The target was riboflavin synthase.

Target sequence: MFSGIVEGTGKALYSSGRLYVELPFEVKPGDSVAVNGACLTVVEFDGRRAVFDVGEETLRRTNLREAKVVNLERALKLGERLDGHIVTGHVDGTVRFLTVRRSGNTTWMAFEMPPERWGIAEKGSIALNGVSLTVAKVESNRFWIQVIPYTLENTNLGLLRPGERVNYEIDVLARYVKRIMEART

Starting minibinder: DEAAEEAALALAFYERYRNGEMSEDERQFLLSFLRANDGGGDPEPFIAFLKAFARRFGFKASSQ

Folding the sequences together gives this model.
């Protein structure tokens, strides 16, 4: 599990079922790393670049085939404080980044509404490319987040161009609540 | 009606969580559940968690 607080970014290249990623931290084979929010297992690491195997389903659900700069987070350790929300690393799909608007020191970013509309609520959490974010506004076909300069500077969110595919993960708690509502009502 | 009470508890819990109103102790109790349940999506373990949460922290669905 992950917190959605990105530790850094790295250059990535996908080739023939493997993803090659420059890491800003140390890892060992068998470690779990969230790469743009997708939980992947380290196959090998040479001190600078890690190799991950990527399955067909993960490739289908994510932007990992085309990603050039990825957000990176190591798995949470037992007892570690959670500063974001729980991110499982099981990416639900992609949404397109639509537009950005700047207002004072705050940047507003809009994204396509995913099929899981029930998982997108004002003040609720969502992970976008592995970044824990709070939904600021919901519209019929898009949702908005407010992003502070630190997040833009330290994640690939600041590099997005309109039309780019962004990995999303619905908050696991929203998913549990939805399932209870379906089973109970 | 038990089903309605369980749904109301789930919604009230989600509202507290989403509004940032949980204490650190409450968050740690939630994290322990999530670590033990790998997100497989079966609602029954989460319903049991909600009932345990309610008992431990005196949490109610708004019956008062």
């Amino acid at each position: 599990m992950f917190s959605g607080i990105v530790e850094g970014t790295g250059k990535a290249l996908y080739s023939s079922g493997r993803l090659y990623v420059e890491l800003p931290f140390e890892v060992k084979p068998g470690d779990s790393v969230a790469v743009n929010g997708a939980c992947l297992t380290v196959v090998e690491f040479d001190g600078r670049r890690a190799v991950f195997d990527v399955g067909e389903e993960t490739l289908r659900r994510t932007n990992l085939r085309e990603a050039k700069v990825v957000n990176l987070e190591r798995a949470l350790k037992l007892g570690e404080r959670l500063d974001g929300h729980i991110v499982t690393g099981h990416v639900d799909g992609t949404v397109r980044f639509l537009t950005v608007r700047r207002s004072g020191n705050t940047t507003w970013m809009a994204f396509e509404m995913p099929p899981e509309r029930w998982g997108i609520a004002e003040k609720g959490s969502i992970a976008l490319n592995g970044v824990s974010l709070t939904v600021a506004k919901v519209e019929s076909n898009r949702f908005w987040i407010q992003v502070i300069p630190y997040t833009l500077e330290n994640t690939n969110l600041g590099l997005l161009r309109p039309g780019e595919r962004v990995n999303y993960e619905i908050d696991v708690l929203a998913r549990y609540v939805k399932r209870i509502m379906e089973a109970r009502t | 009606d038990e089903a309605a009470e369980e749904a109301a508890l789930a919604l009230a819990f989600y509202e507290r969580y989403r509004n940032g109103e949980m204490s650190e102790d409450e968050r740690q109790f939630l994290l322990s559940f999530l670590r033990a349940n790998d997100g497989g999506g079966d609602p029954e373990p989460f319903i049991a968690f909600l009932k345990a949460f309610a008992r431990r922290f005196g949490f109610k669905a708004s019956s008062q």

All structures and binding outcomes described here were computed, not measured.

In simulations of the complex, the L11Y, D38H and I47Y variant was predicted to bind far less favorably than the starting design, which remained the incumbent. Binder L11 and I47 had rested against target M181 and I180, respectively, and neither tyrosine kept that contact, suggesting that the rings were too bulky. Position 38 made no lasting contact in either form.

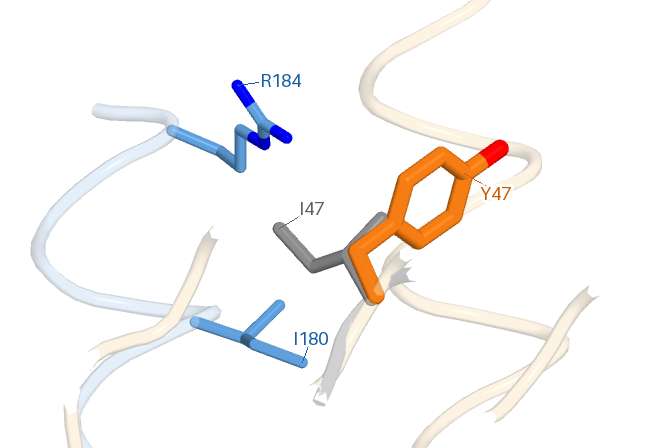
I47Y beside target I180 and R184, with the old side chain gray, the new one orange and target residues blue. The close-ups each come from a single predicted structure, whose polar contacts are dashed; some don't hold up in repeat predictions, and the text doesn't count them.

When F13K, E24I and L31E were put into the binder, predicted affinity fell sharply, and no reliable binding arrangement emerged. Binder L31, in helix 2, had nestled against target L82 and I86. Burying a charge there would probably be costly, although that substitution was not tested alone.

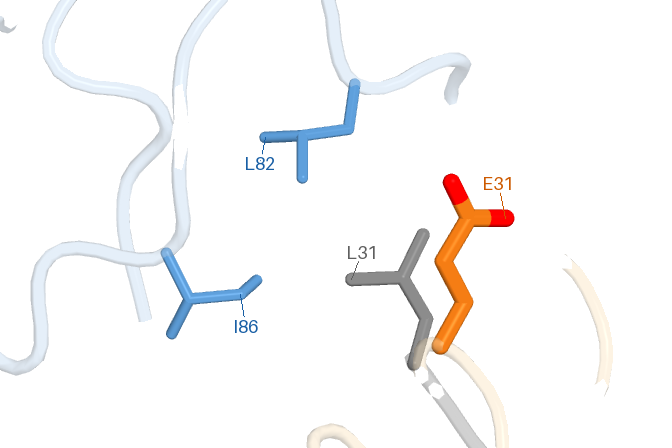
L31E overlaid on the earlier pose, with target L82 and I86.

With R27K, G39A and G40S, the computed verdict was improvement, and this variant became the incumbent. Unlike the arginine, binder K27 lay against target L82 and hydrogen-bonded to its backbone. In the binder's loop, A39 made only glancing contacts, while the S40 backbone gained hydrogen bonds to target Y176 and R179. Either region could have supplied the gain.

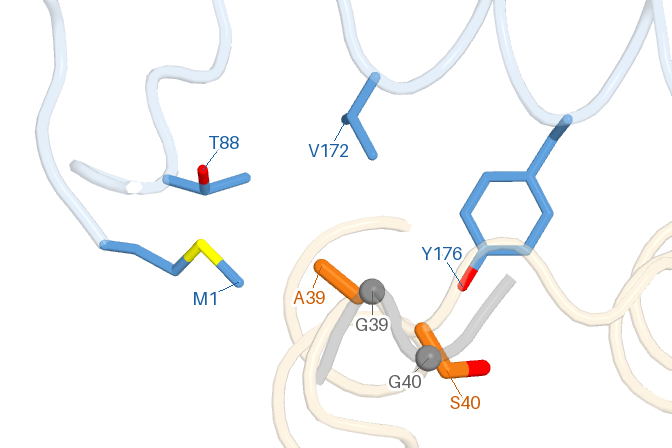
G40S and G39A with target M1, T88, V172 and Y176.

Carrying Y17M, G41S and F46Y, the binder was predicted to attach less firmly. Methionine lost the hydrogen bond from binder Y17 to the target I86 backbone, and S41 lost glycine's backbone bonds to target Y176 and R179. Binder Y46 kept the same partners as phenylalanine, making the missing bonds the likelier explanation.

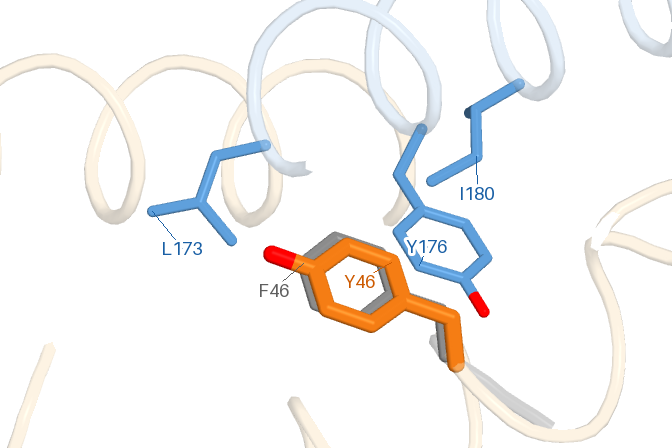
F46Y with target L173, Y176 and I180.

With A7F, R18E and G41S, the modelled interaction was far weaker than the incumbent's. Binder F7 reached more of the target's helix, but E18 brought a negative charge near target D171, where arginine had lain along target K123 and G124. Repulsion may have compounded the renewed loss of backbone bonds at binder position 41.

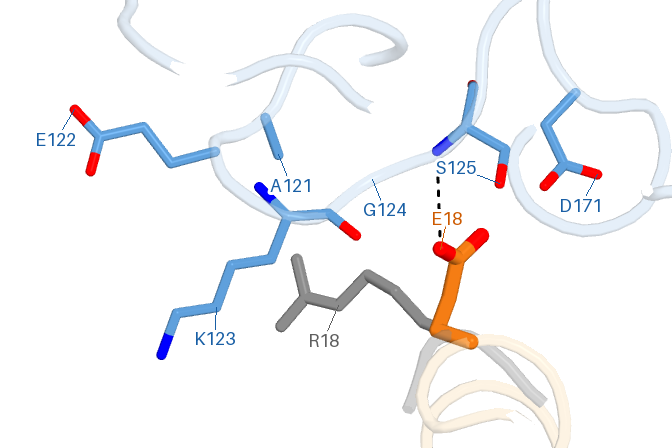
R18E with target E122, K123, G124, S125 and D171.

In simulations, the L11I, K27Y and F33Y variant was predicted to bind less favorably than the incumbent. Binder I11 still met target M181, but Y27 lacked lysine's hydrogen bond to the target L82 backbone, and Y33 only grazed target Y176. Both losses plausibly loosened the modelled hold of helix 2.

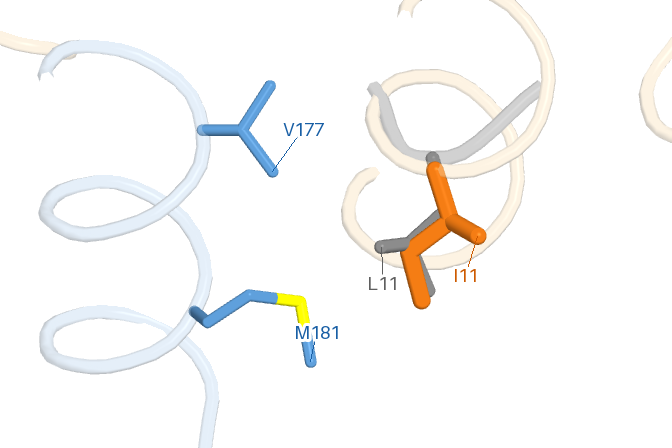
L11I with target V177 and M181.

Putting A10P, F13V, L31V and F46I into the binder lowered predicted affinity steeply and left no credible complex. The original residues had covered a hydrophobic surface formed by target L82, I86, L173, Y176 and I180. Proline probably disturbed helix 1, while the smaller, β-branched replacements may have left gaps.

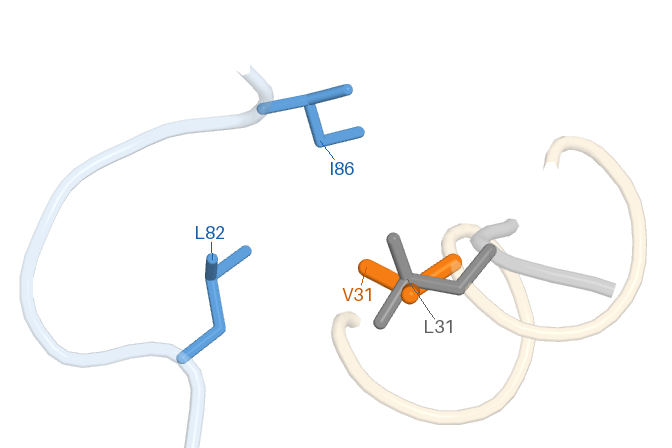
L31V with target L82 and I86.

For A10V, Y17F, E44Q and F46W, the computed verdict was severe impairment, again without a dependable pose. The substitutions removed the binder Y17 hydroxyl and the E44 charge that had paired with target R184. Larger residues at binder positions 10 and 46 may also have crowded target I180.

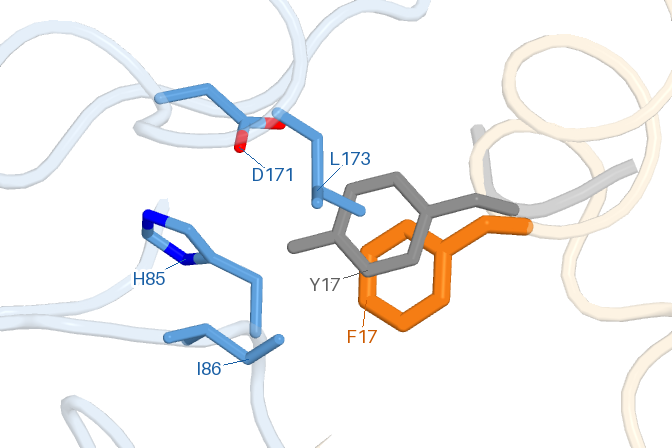
Y17F with target H85, I86, D171 and L173.

Carrying E24H, A39L and L50A, the binder was expected to attach less firmly. Binder L39 gained packing against target M1 and T88, but H24 gave up the salt bridge to target R81, and A50 lost a faint contact with target I180. The neighboring binder S40 also lost its bond to target Y176, so the added packing apparently failed to compensate.

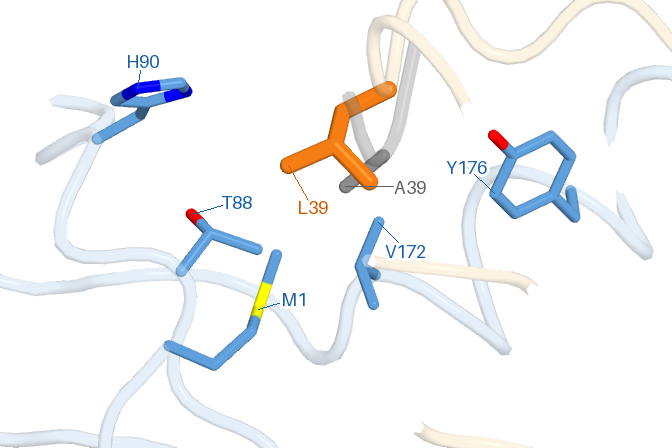
A39L with target M1, T88, H90, V172 and Y176.

Bearing K27Q, F33I and E44F, the binder formed a much weaker predicted interaction than the incumbent. Binder Q27 scarcely reached target L82, and I33 left target Y176. F44 settled against that tyrosine in place of pairing with target R184, which also lost its salt bridge to binder E6. One new aromatic contact seemed a poor exchange.

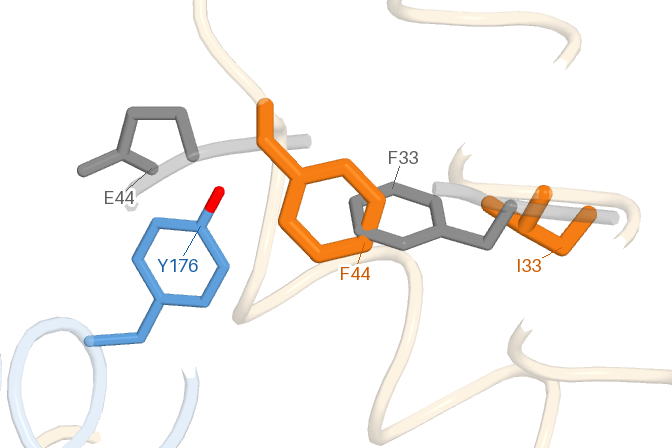
E44F and F33I near target Y176, with the old binder overlaid on the new pose.

In simulations, the F33M, D42R and P43Q variant showed far less favorable computed binding. None of the new residues held a contact, whereas binder F33 had met target Y176 and P43 had met target R179 and I180. Losing proline may have altered the start of helix 3, and arginine may have been repelled by target R179.

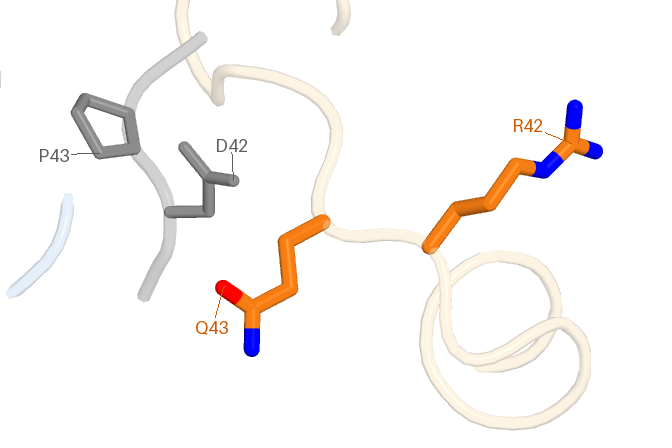
P43Q and D42R, with the old binder overlaid on the new pose.

When L11V, A12S, E24Q and I47V were put in, predicted affinity rose, and all four were carried forward. Binder V11 and V47 preserved the contacts with target M181 and I180, while S12 stayed out of the interface. Q24 still lay against target R81 but traded the salt bridge for a hydrogen bond to the target L82 backbone. Binder Q28 and R35 also gained bonds to that loop's backbone, a network that may explain the gain.

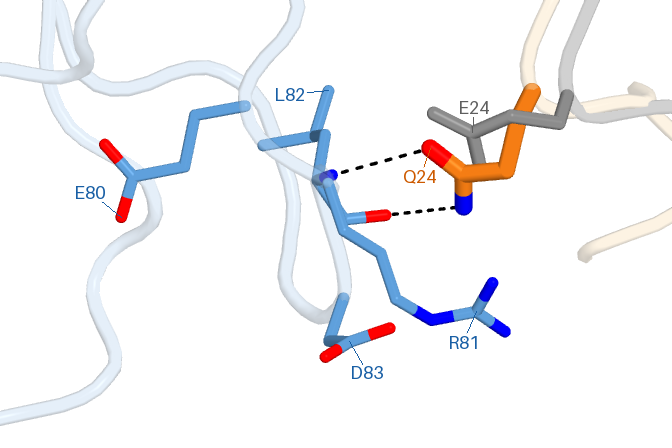
E24Q with target E80, R81, L82 and D83.

With E5R, D38N and R56K, the computed verdict was essentially no change, and the incumbent stayed. Binder positions 5 and 56 had no stable partner before or after, and position 38 merely brushed target H90 in both forms.

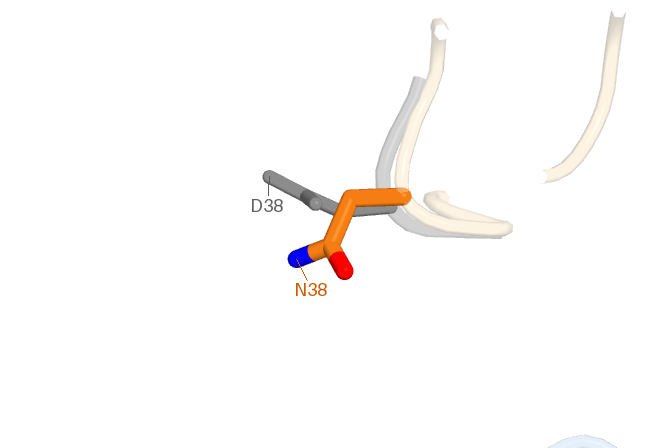
The D38N substitution in the binder.

Carrying A7I, N19D and D38N, the binder was predicted to attach more firmly, and it became the incumbent. Binder I7 leaned on target R184, where alanine had touched target M181, perhaps exploiting arginine's aliphatic stem. D19 made no lasting contact and N38 remained peripheral. Because binder A10 and V11 also lost packing, the contacts did not fully explain the gain.

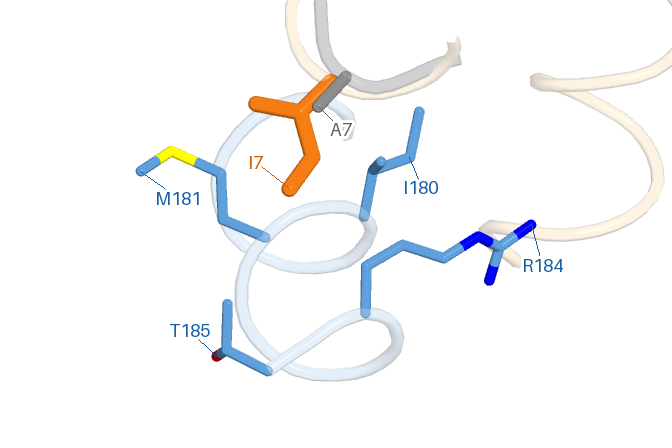
A7I with target I180, M181, R184 and T185.

With Y17F, D19E and D42L, the modelled interaction was far weaker than the incumbent's. Binder F17 retained hydrophobic contacts but could not hydrogen-bond to the target I86 backbone. Contacts at binder positions 19 and 42 were unchanged, which pointed to the missing hydroxyl without isolating it.

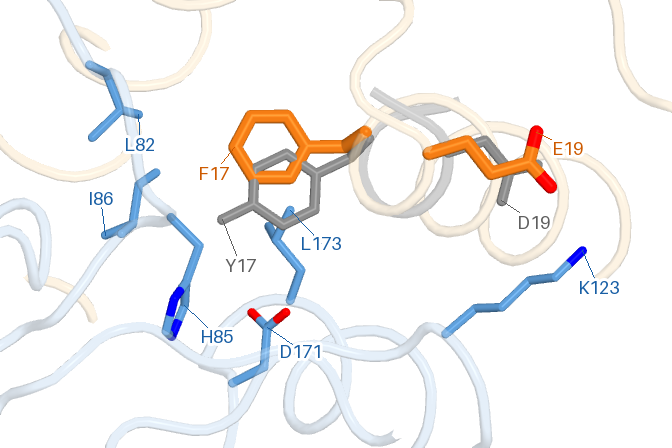
Y17F and D19E with target L82, H85, I86, K123, D171 and L173.

In simulations, the F13H, Y17V and D42K variant was predicted to bind much less favorably. Binder F13 and Y17 had both covered target L173, with Y17 also engaging target H85 and I86, and neither replacement kept a stable contact. K42 only skimmed target Y176, so the loss of the aromatic pair was the likelier cause.

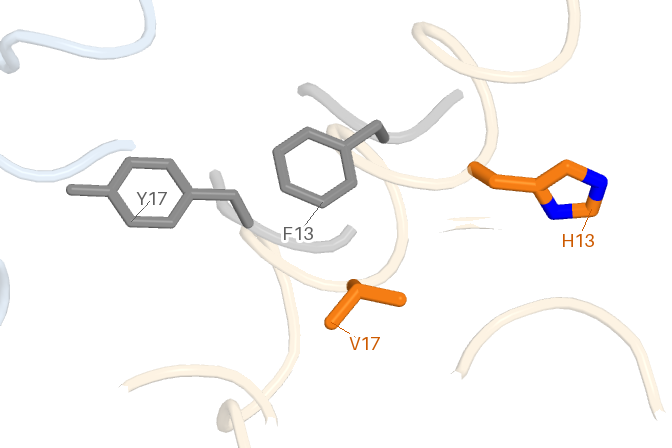
Y17V and F13H, with the old binder overlaid on the new pose.

When F33R, A39L and E44D were put in, predicted affinity dropped sharply. Binder D44 preserved the salt bridge to target R184, but R33 abandoned target Y176. L39 met that tyrosine instead of target T88, possibly displacing binder L34 and G41, which both lost their hold on it.

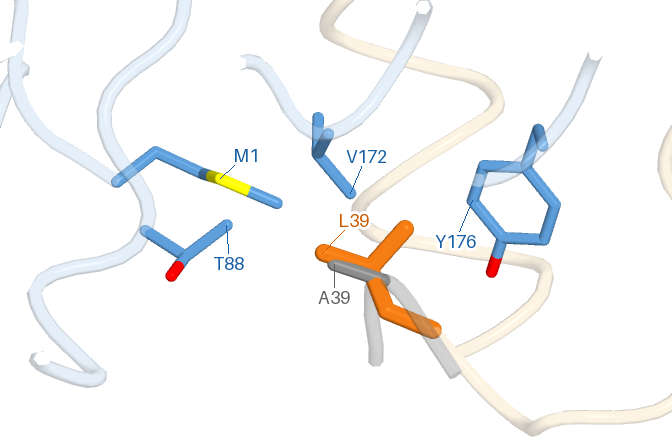
A39L with target M1, T88, V172 and Y176.

For Y17S, L31Y and P43D, the computed verdict was severe impairment, and the binder could not be placed reliably. Serine was probably too short to reach the target I86 backbone, and tyrosine too large for leucine's niche among target M1, L76, L82 and I86. The proline that had rested on target R179 and I180 was also gone.

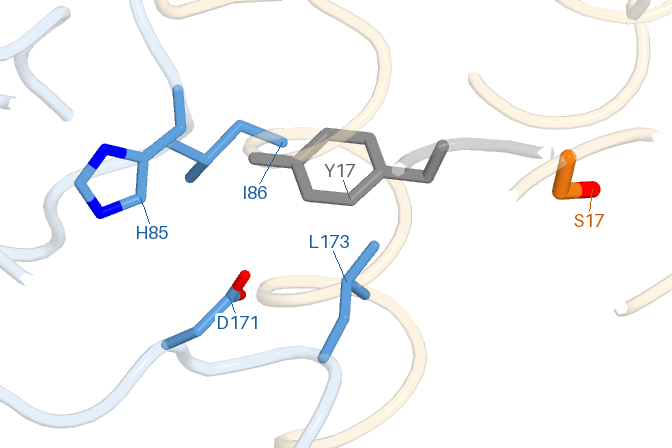
Y17S overlaid on the earlier pose, with target H85, I86, D171 and L173.

The best design combined A7I, L11V, A12S, N19D, E24Q, R27K, D38N, G39A, G40S and I47V. It was predicted to bind far better than the start, with a confidently modelled interface.

Final sequence: DEAAEEIALAVSFYERYRDGEMSQDEKQFLLSFLRANNASGDPEPFVAFLKAFARRFGFKASSQ

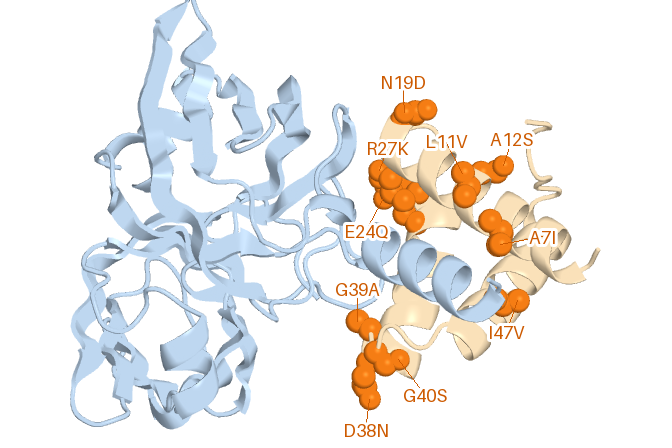
The final complex, with the target pale blue, the binder pale orange and the substituted side chains as orange spheres.

Since substitutions always came in groups, the preferences of single positions remained inferences. The predictions favored a hydrophobic center, with binder F13, Y14, L30 and F46 around target L173, F33 and L34 against target Y176, and L31 beside target L82 and I86. Binder position 17 was best served by tyrosine, which offered both a ring and a hydrogen bond to the target backbone.

Around this center, they favored long polar side chains at binder positions 24, 27, 28 and 35 for bonding to the backbone of the target's L76–L82 loop. Small residues at 39–41, followed by P43, suited the approach to target Y176 and R179. Acidic residues at binder positions 6 and 44 and an aliphatic one at 7 complemented target R184, while a compact aliphatic residue at 47 met target I180.

The predictions disfavored every variant that replaced binder Y17, L31, F33, G41, P43 or F46, as well as those with leucine at 39, tyrosines at 11 and 47, or a negative charge at 18 near target D171.